A binder for this site on GrpE, a protein from the Patescibacteria group, has to cover helices on which aromatic and aliphatic side chains lie among serines, alanines and charged groups. The chemical problem is to bury the nonpolar surface closely without stranding the polar groups around it. The binding described here is inferred entirely from computed structures, and none of the outcomes is measured.

Target sequence: MVDENDVVIDSEDESLEGEGSSATKLNQKVKSLREQLEKVQKERQEYLDGWQRAKADYVNVKRRAEDERVFFVRSASTEIVQSLLPSLDSFEHALEAEQGTSAWTEGIKNTHAQLLKALETEGVQSFDPVGEMFDPLRHESVEIVAVKSEKEDNIVTKTHQKGYTLHDVVIRPARVAVAHYKNS

Starting design: MNKVEFEAYMFPDEDGDKYYVLIIIRIINDDGEKDRYLELERPYDDKEDAEIFYREFKEYFGQ

Here is the predicted structure of the unmutated complex.
Amino acid sequence: MVDENDVVIDSEDESLEGEGSSATKLNQKVKSLREQLEKVQKERQEYLDGWQRAKADYVNVKRRAEDERVFFVRSASTEIVQSLLPSLDSFEHALEAEQGTSAWTEGIKNTHAQLLKALETEGVQSFDPVGEMFDPLRHESVEIVAVKSEKEDNIVTKTHQKGYTLHDVVIRPARVAVAHYKNS
Amino acid sequence: MNKVEFEAYMFPDEDGDKYYVLIIIRIINDDGEKDRYLELERPYDDKEDAEIFYREFKEYFGQ
Repeated sequence: MVDENDVVIDSEDESLEGEGSSATKLNQKVKSLREQLEKVQKERQEYLDGWQRAKADYVNVKRRAEDERVFFVRSASTEIVQSLLPSLDSFEHALEAEQGTSAWTEGIKNTHAQLLKALETEGVQSFDPVGEMFDPLRHESVEIVAVKSEKEDNIVTKTHQKGYTLHDVVIRPARVAVAHYKNS
Repeated sequence: MNKVEFEAYMFPDEDGDKYYVLIIIRIINDDGEKDRYLELERPYDDKEDAEIFYREFKEYFGQ
């Protein structure tokens, strides 16, 4: 008999916790609760996805011209390109911090490649001079590494930061470790 | 001088078959009035991969 409140709510609560003793009733209640949980979680995710879609639609409306994706680098000064170099360094450092392959490393690798490709279209090139002879016009020595072979003298042993050129002019030298041979 | 900020967004395509992660790199001039930005967009077939990159990008770069 229903006293006041909905029988449905009270019955369900009692079935969940009571213990009618029937394992079948308990299993049915657990299954029902799991289905309810899955439904709510799916609905929440669908709302989140919808909200993110609306945000993306707003961003797409604002970017109206597709060429704006890289339009500023077509008129890029050395100063604008130099502003982006720390971002490229950050992507490279993020990749160096990870040892394996993951969605994170693949995403950073792809984002880094997209940015580099856009800059290359505007005449920007990166260089990593490991294994090359030290060249003061393109490299900045920030570390000296002692070596025991005269053949290795003045060879770049490590690149701490990549160098960059714009239209074949160095806009940032590579920061490197350089080998130094000592025979005495 | 110029300040660089990162934004990340994740959204499904129109059919719901793929997911996109959109990275915006914004360059703010010294006067702070004229923004320039790059949009880098990548589709994903696997929603979980998109979510991992999206969440970790926001955490790493601080949006």

The 63-residue minibinder meets the target with three strands and a helix. Its strands lie against the target's Phe72, Ile80, Leu84 and Leu115, while its helix sets Phe53, Phe57, Tyr60 and Phe61 against the surface formed by the target's Phe91, Trp104 and Ile108. Each trial changes the running best, initially this design, and is compared with it.

In trial 1, Ile27Leu ranks worse. On the binder's second strand, isoleucine touches the target's Phe72, Ile80 and Leu84, whereas leucine keeps only Leu84. The two side chains are equal in size, so the position of the branch probably accounts for the poorer fit. The starting design remains the running best.

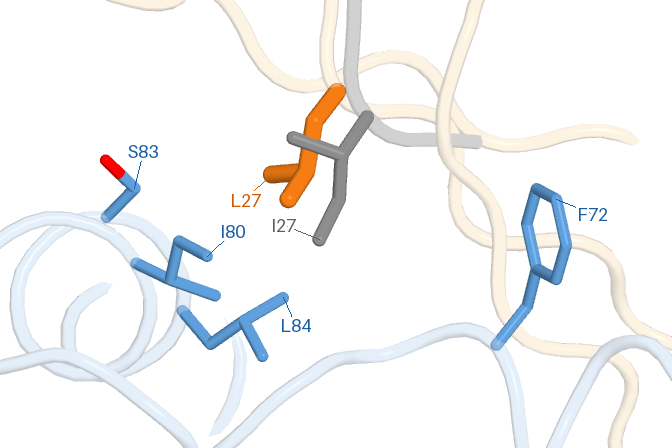
Ile27Leu near the target's Phe72, Ile80 and Leu84, with the old side chain in gray, the new one in orange and target residues in blue. Throughout, dashed lines are the polar contacts of just the one model drawn; the text counts only contacts that most of the models share.

Trial 2, Asn2Trp+Ile27Leu+Tyr60Arg, is favored by the calculation and becomes the running best. At the binder's N-terminus, Asn2 hydrogen-bonds to the target's Ser83; tryptophan makes a backbone hydrogen bond there and lays its broad ring against the target's Glu79 and Ile80. On the binder's helix, Arg60 gives up the tyrosine's contact with the target's Ala94, stays against Trp104 and forms a salt bridge with Glu98. The binder's Leu27 again reaches only the target's Leu84. Since leucine alone is disfavored, the gain probably comes from position 2, position 60 or both.

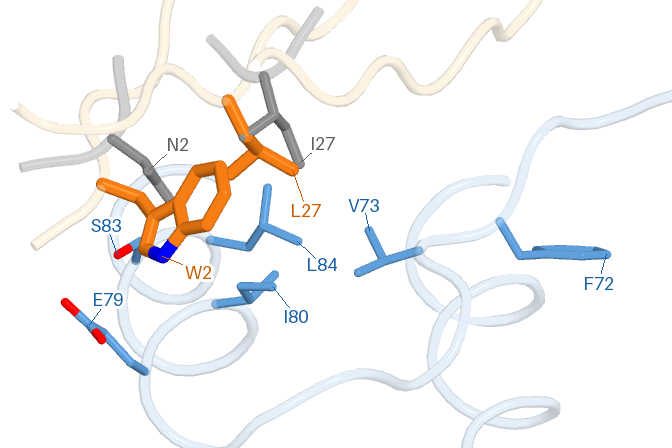
Ile27Leu and Asn2Trp with the target's Phe72, Glu79, Ile80, Ser83 and Leu84.

Arg60Ile, in trial 3, ranks far worse. Isoleucine still touches the target's Trp104 but cannot pair with Glu98, and the binder's Trp2 and Leu38 also lose contacts. Arginine likely suits this spot because its long stem can rest on the indole while its charged tip reaches the carboxylate.

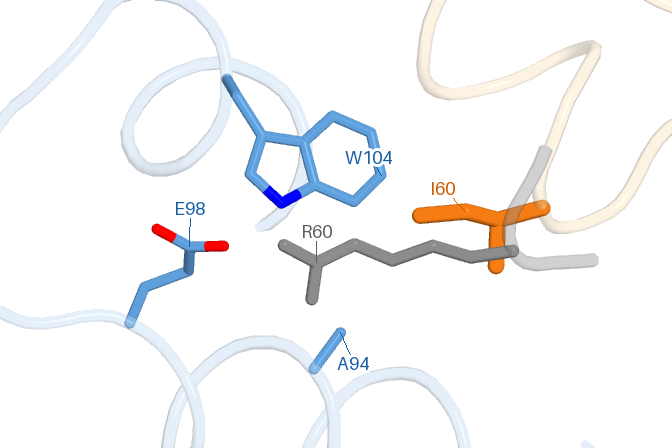
Arg60Ile with the target's Ala94, Glu98 and Trp104.

The calculation disfavors trial 4, Leu22Met+Glu41Asp+Phe61Gln. Binder residue 22, on the second strand, moves from the target's Val59 to Tyr58. On the third strand, the shorter Asp41 keeps a backbone hydrogen bond to the target's Gln114 but loses the salt bridge to Arg63. Glutamine at 61 finds no steady partner where phenylalanine covers the target's Ser90, Phe91 and Trp104. Losing that ring is a plausible cause, although the pose shifts and the changes cannot be separated.

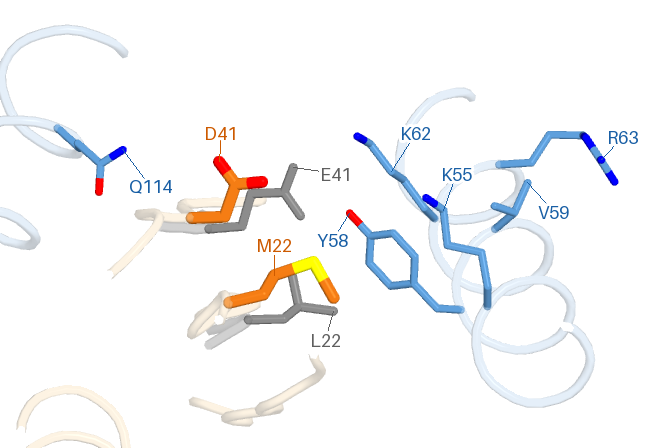
Glu41Asp and Leu22Met with the target's Tyr58, Val59, Arg63 and Gln114.

Trial 5, Trp2Gln+Pro12His+Glu56Val, ranks far worse, and the binder can no longer be placed reliably. In the running best, its Trp2 covers the target's Glu79 and Ile80, its Glu56 leans on Trp104, and its Pro12 has no lasting contact. Removing the large ring at position 2 may contribute, but there are no dependable new contacts to show it.

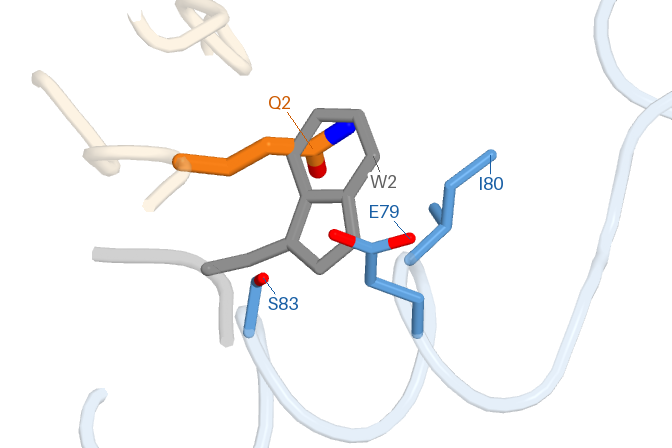
Trp2Gln with the target's Glu79, Ile80 and Ser83.

With Lys34Arg in trial 6, the ranking is essentially unchanged, and the running best stands. Neither side chain engages the target from this binder loop. The salt bridge from the binder's Glu41 to the target's Arg63 disappears at no evident cost, which suggests that it matters little.

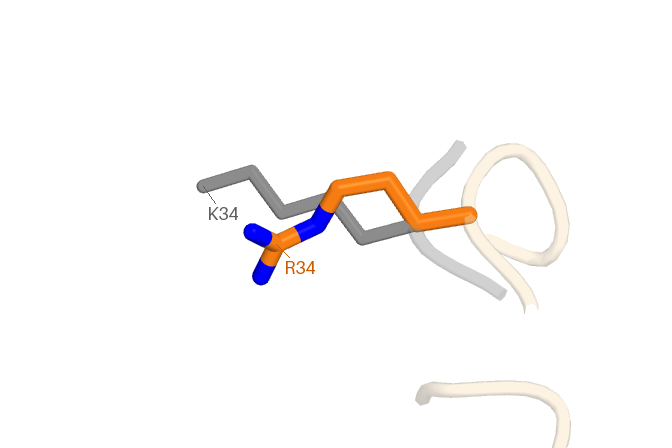
Lys34Arg, with no target residue near enough to be drawn.

Glu14Ser+Tyr37Leu+Glu41Leu, trial 7, is strongly disfavored. Binder loop residue 14 makes no steady contact in either form. On the third strand, Tyr37 only grazes the target's Phe71, whereas leucine meets Phe72 and Leu84. The binder's Leu41 lies against the target's Lys62 and Ala65, without the glutamate's salt bridge to Arg63 or its backbone hydrogen bond to Gln114. The binder's Leu40 also leaves the target's Leu115, so the new nonpolar contacts may come at the price of a poorly seated strand.

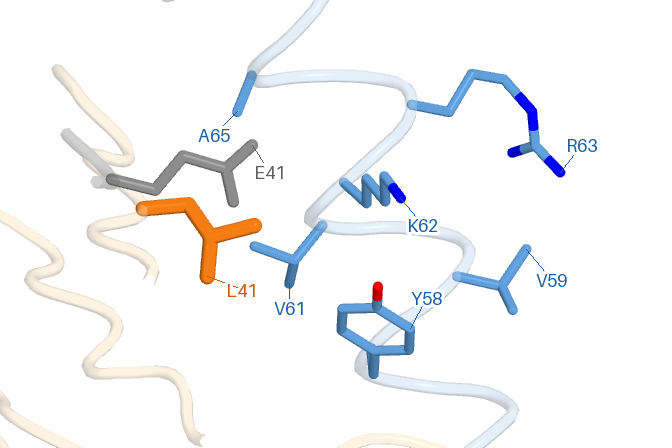
Glu41Leu with the target's Lys62, Arg63 and Ala65.

In trial 8, Phe6Ala+Leu40Tyr+Phe57Pro ranks far worse and yields no trustworthy binding geometry. All three binder positions lie in the interface: Phe6 against the target's Ser87 and Phe91, Leu40 against Gln114 and Leu115, and Phe57 against Phe91, Trp104 and Ile108. Alanine removes a ring, tyrosine adds bulk and proline tends to break a helix, so any of them could be responsible.

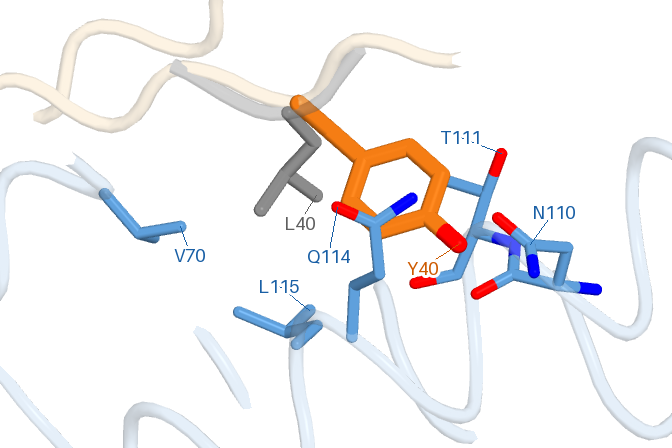
Leu40Tyr, laid onto the earlier design's pose, with the target's Thr111, Gln114 and Leu115.

A worse ranking follows Leu22Val+Tyr37Phe+Glu56Val in trial 9. The binder's shorter Val22 loses the target's Val59, its residue 37 moves from a glancing contact with Phe71 to Glu68, and its Val56 still touches Trp104. The pose shifts, and the binder's Phe11 leaves the target's Ala56. Thinner packing along this flank may explain the result, as may valine's low helix propensity at position 56.

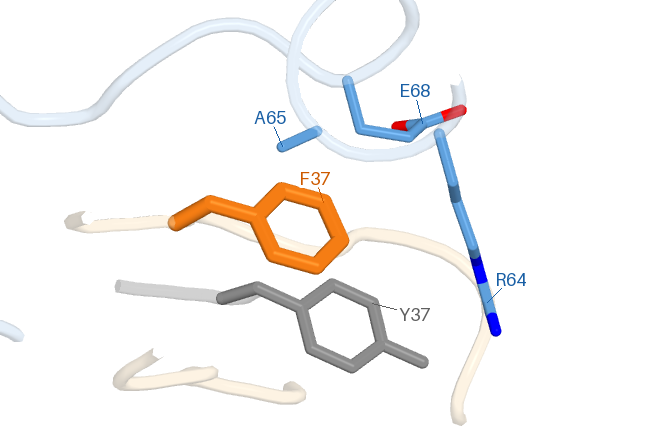
Tyr37Phe with the target's Arg64, Ala65 and Glu68.

Trial 10, Trp2Tyr+Arg36Met+Phe57Ala, is heavily disfavored, with the binder's placement left uncertain. Tyrosine offers a smaller ring to the target's Glu79 and Ile80, and methionine replaces an arginine that only brushes the target's Val73 and Ile80. Alanine at 57 cannot fill the space among the target's Phe91, Trp104 and Ile108, which is a likely but unproven cause.

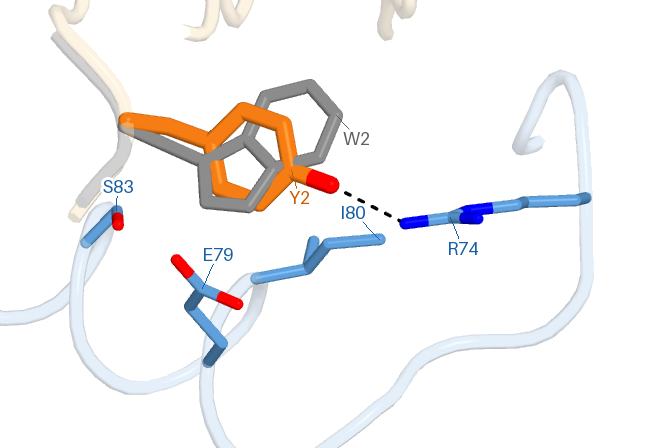
Trp2Tyr with the target's Glu79, Ile80 and Ser83.

Val4Leu+Phe53Met+Phe57His ranks far worse in trial 11, again without a dependable model of the complex. In the running best, the binder's Val4 sits against the target's Ser83 and Leu84, and its Phe53 lies across Trp104, Gly107 and Ile108 next to the binder's Phe57. A flexible methionine and a polar histidine probably cover this nonpolar patch less well than the paired phenyl rings, though the change at position 4 could also be responsible.

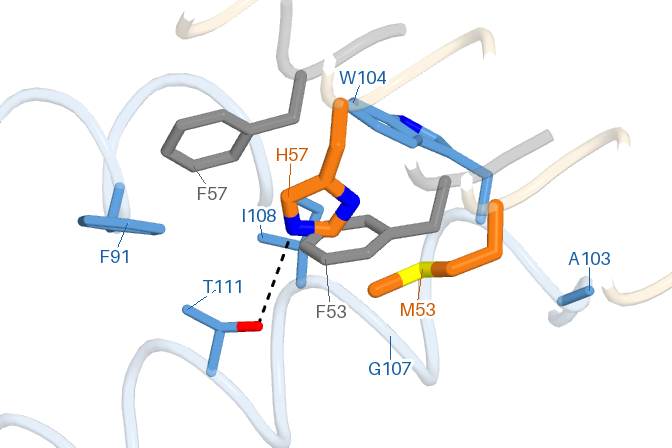
Phe53Met and Phe57His with the target's Phe91, Trp104, Gly107 and Ile108.

On its own, in trial 12, Val4Leu also ranks far worse. This first-strand residue trades the target's Ser83 for Ser87 while keeping Leu84. The pose shifts, the binder's Met1 and Trp2 both lose the target's Glu79, and contacts gained along the third strand do not compensate. The space seems to fit valine closely, with one extra carbon enough to displace the N-terminus. The previous trial therefore cannot be blamed on its helix changes alone.

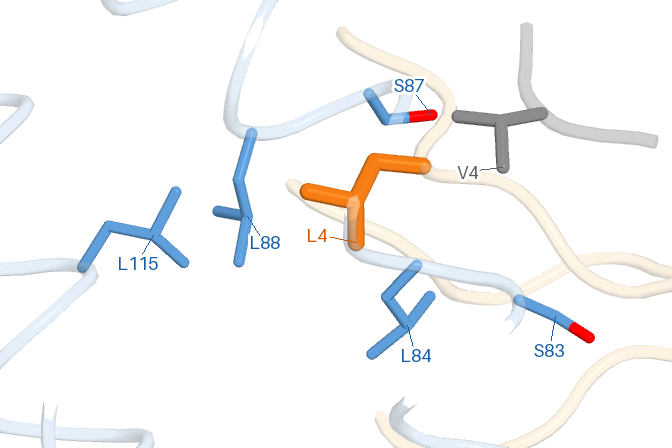
Val4Leu with the target's Ser83, Leu84 and Ser87.

The calculation strongly disfavors Tyr44Leu in trial 13. On the binder's third strand, tyrosine makes only slight contact with the target's Gly107, and leucine makes no steady one. That difference hardly explains so large an effect. The binder's Phe53 also loses the target's Ile108, so the tyrosine may help position its neighbors.

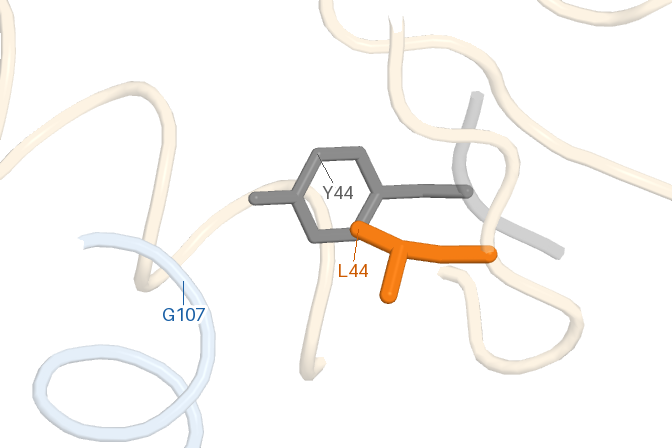
Tyr44Leu with the target's Gly107.

Trial 14, Arg42Val, ranks better and is carried forward as the running best. Arginine on the third strand rests on the target's Asn110 without forming a salt bridge; valine keeps that contact and adds Gly107. The binder's Tyr44 now packs against the target's Ala103 and hydrogen-bonds to its backbone, and the binder's Leu27 gains the target's Phe72. A compact, strand-favoring side chain probably lets the sheet settle closer where glycine leaves the target helix flat.

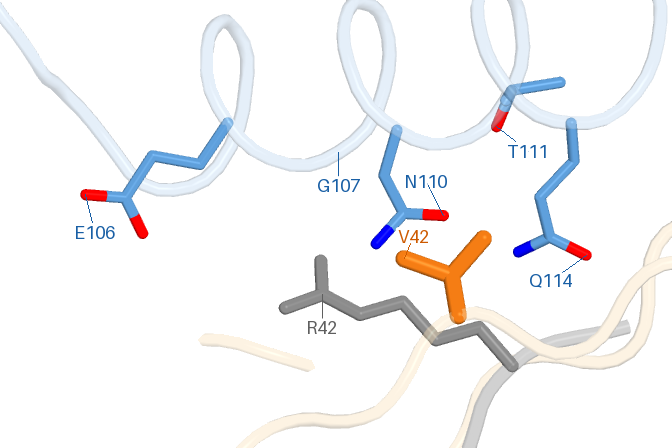
Arg42Val with the target's Gly107, Asn110 and Thr111.

Tyr9Phe+Phe11Tyr+Ile24Val leaves the ranking about level in trial 15 and is not kept. On the binder's first strand, Phe9 gains a contact with the target's Val61 while Tyr11 loses the one with Lys55. Residue 24, on the second strand, stays clear of the target. These conservative changes seem to exchange one peripheral contact for another.

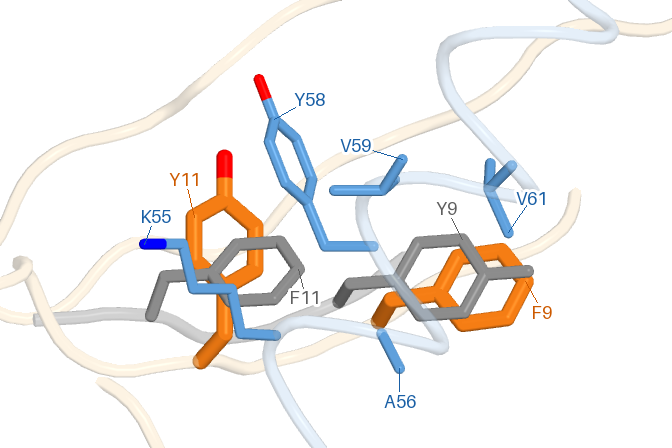
Phe11Tyr and Tyr9Phe with the target's Lys55 and Val61.

In trial 16, Arg36Lys+Glu39Lys+Lys47Glu is neither favored nor disfavored, so the running best stays. Lysine at binder position 36 lacks the arginine's hydrogen bond to the target's Ser75, but keeps Ile80 and adds Phe71. Binder residue 39 skims the target's Arg69 before and Ala65 after, and residue 47 on the helix has no steady partner. The two charge reversals are presumably tolerated because they lie at or beyond the rim.

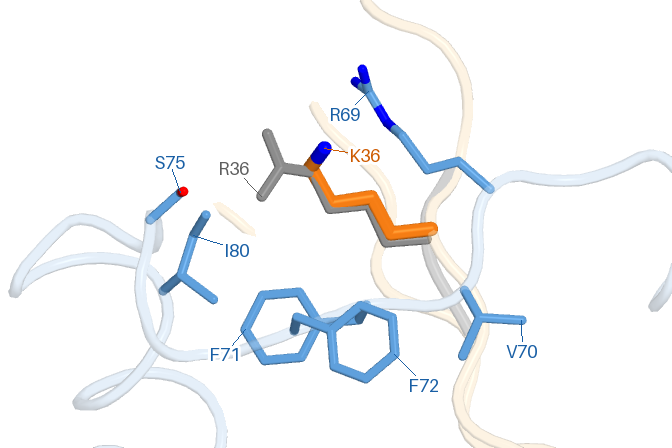
Arg36Lys with the target's Phe71, Ser75 and Ile80.

Trial 17, Tyr9Glu+Phe11Asn+Phe61Tyr, ranks about the same and is not adopted. Neither new first-strand residue holds the target, and the binder's contact from position 11 to the target's Lys55 is lost. The binder's Tyr61 preserves the ring's packing on the target's Ser90, Phe91 and Trp104 and adds hydrogen bonding to the side chain and backbone of Ser90. That bonding may merely repay the cost of desolvating the hydroxyl, or it may offset small losses from the other changes.

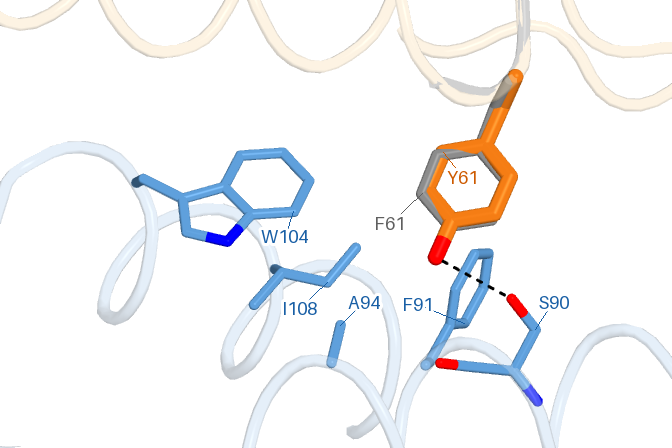
Phe61Tyr with the target's Ser90, Phe91 and Trp104.

The overall best is the design from trial 14, which carries Asn2Trp+Ile27Leu+Arg42Val+Tyr60Arg. It ranks far better than the start, and its interface is predicted with confidence.

Final design: MWKVEFEAYMFPDEDGDKYYVLIIIRLINDDGEKDRYLELEVPYDDKEDAEIFYREFKERFGQ

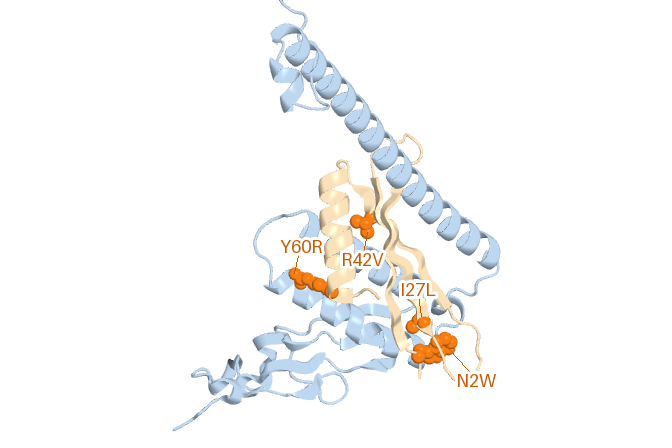
The final complex, with the target in pale blue, the binder in pale orange and the side chains that differ from the start as orange spheres.

Against this target, the predictions favor a continuous nonpolar face with polar partners at its edges. Rings at binder positions 6, 53, 57 and 61 cover the target's Phe91, Trp104 and Ile108, with tyrosine apparently acceptable at 61, although none is tested alone. Aliphatic residues at binder positions 25, 27, 38 and 40 cover the target's Phe72, Leu84 and Leu115. The best design also sets its Trp2 over the target's Glu79 and Ile80, and the backbone of its residue 41 hydrogen-bonds to the target's Gln114.

Single changes give the firmest guidance on the binder: valine at 4 against the target's Ser83 and Leu84, valine at 42 and tyrosine at 44 near the target's Gly107, and arginine at 60 to reach the target's Glu98. Binder positions 9, 11, 34, 39 and 47 appear permissive. The predictions argue against extra bulk at 4, a long charged side chain at 42, leucine in place of the ring at 44 and loss of the charge at 60. Less directly, they argue against small, polar or helix-breaking replacements in the aromatic cluster.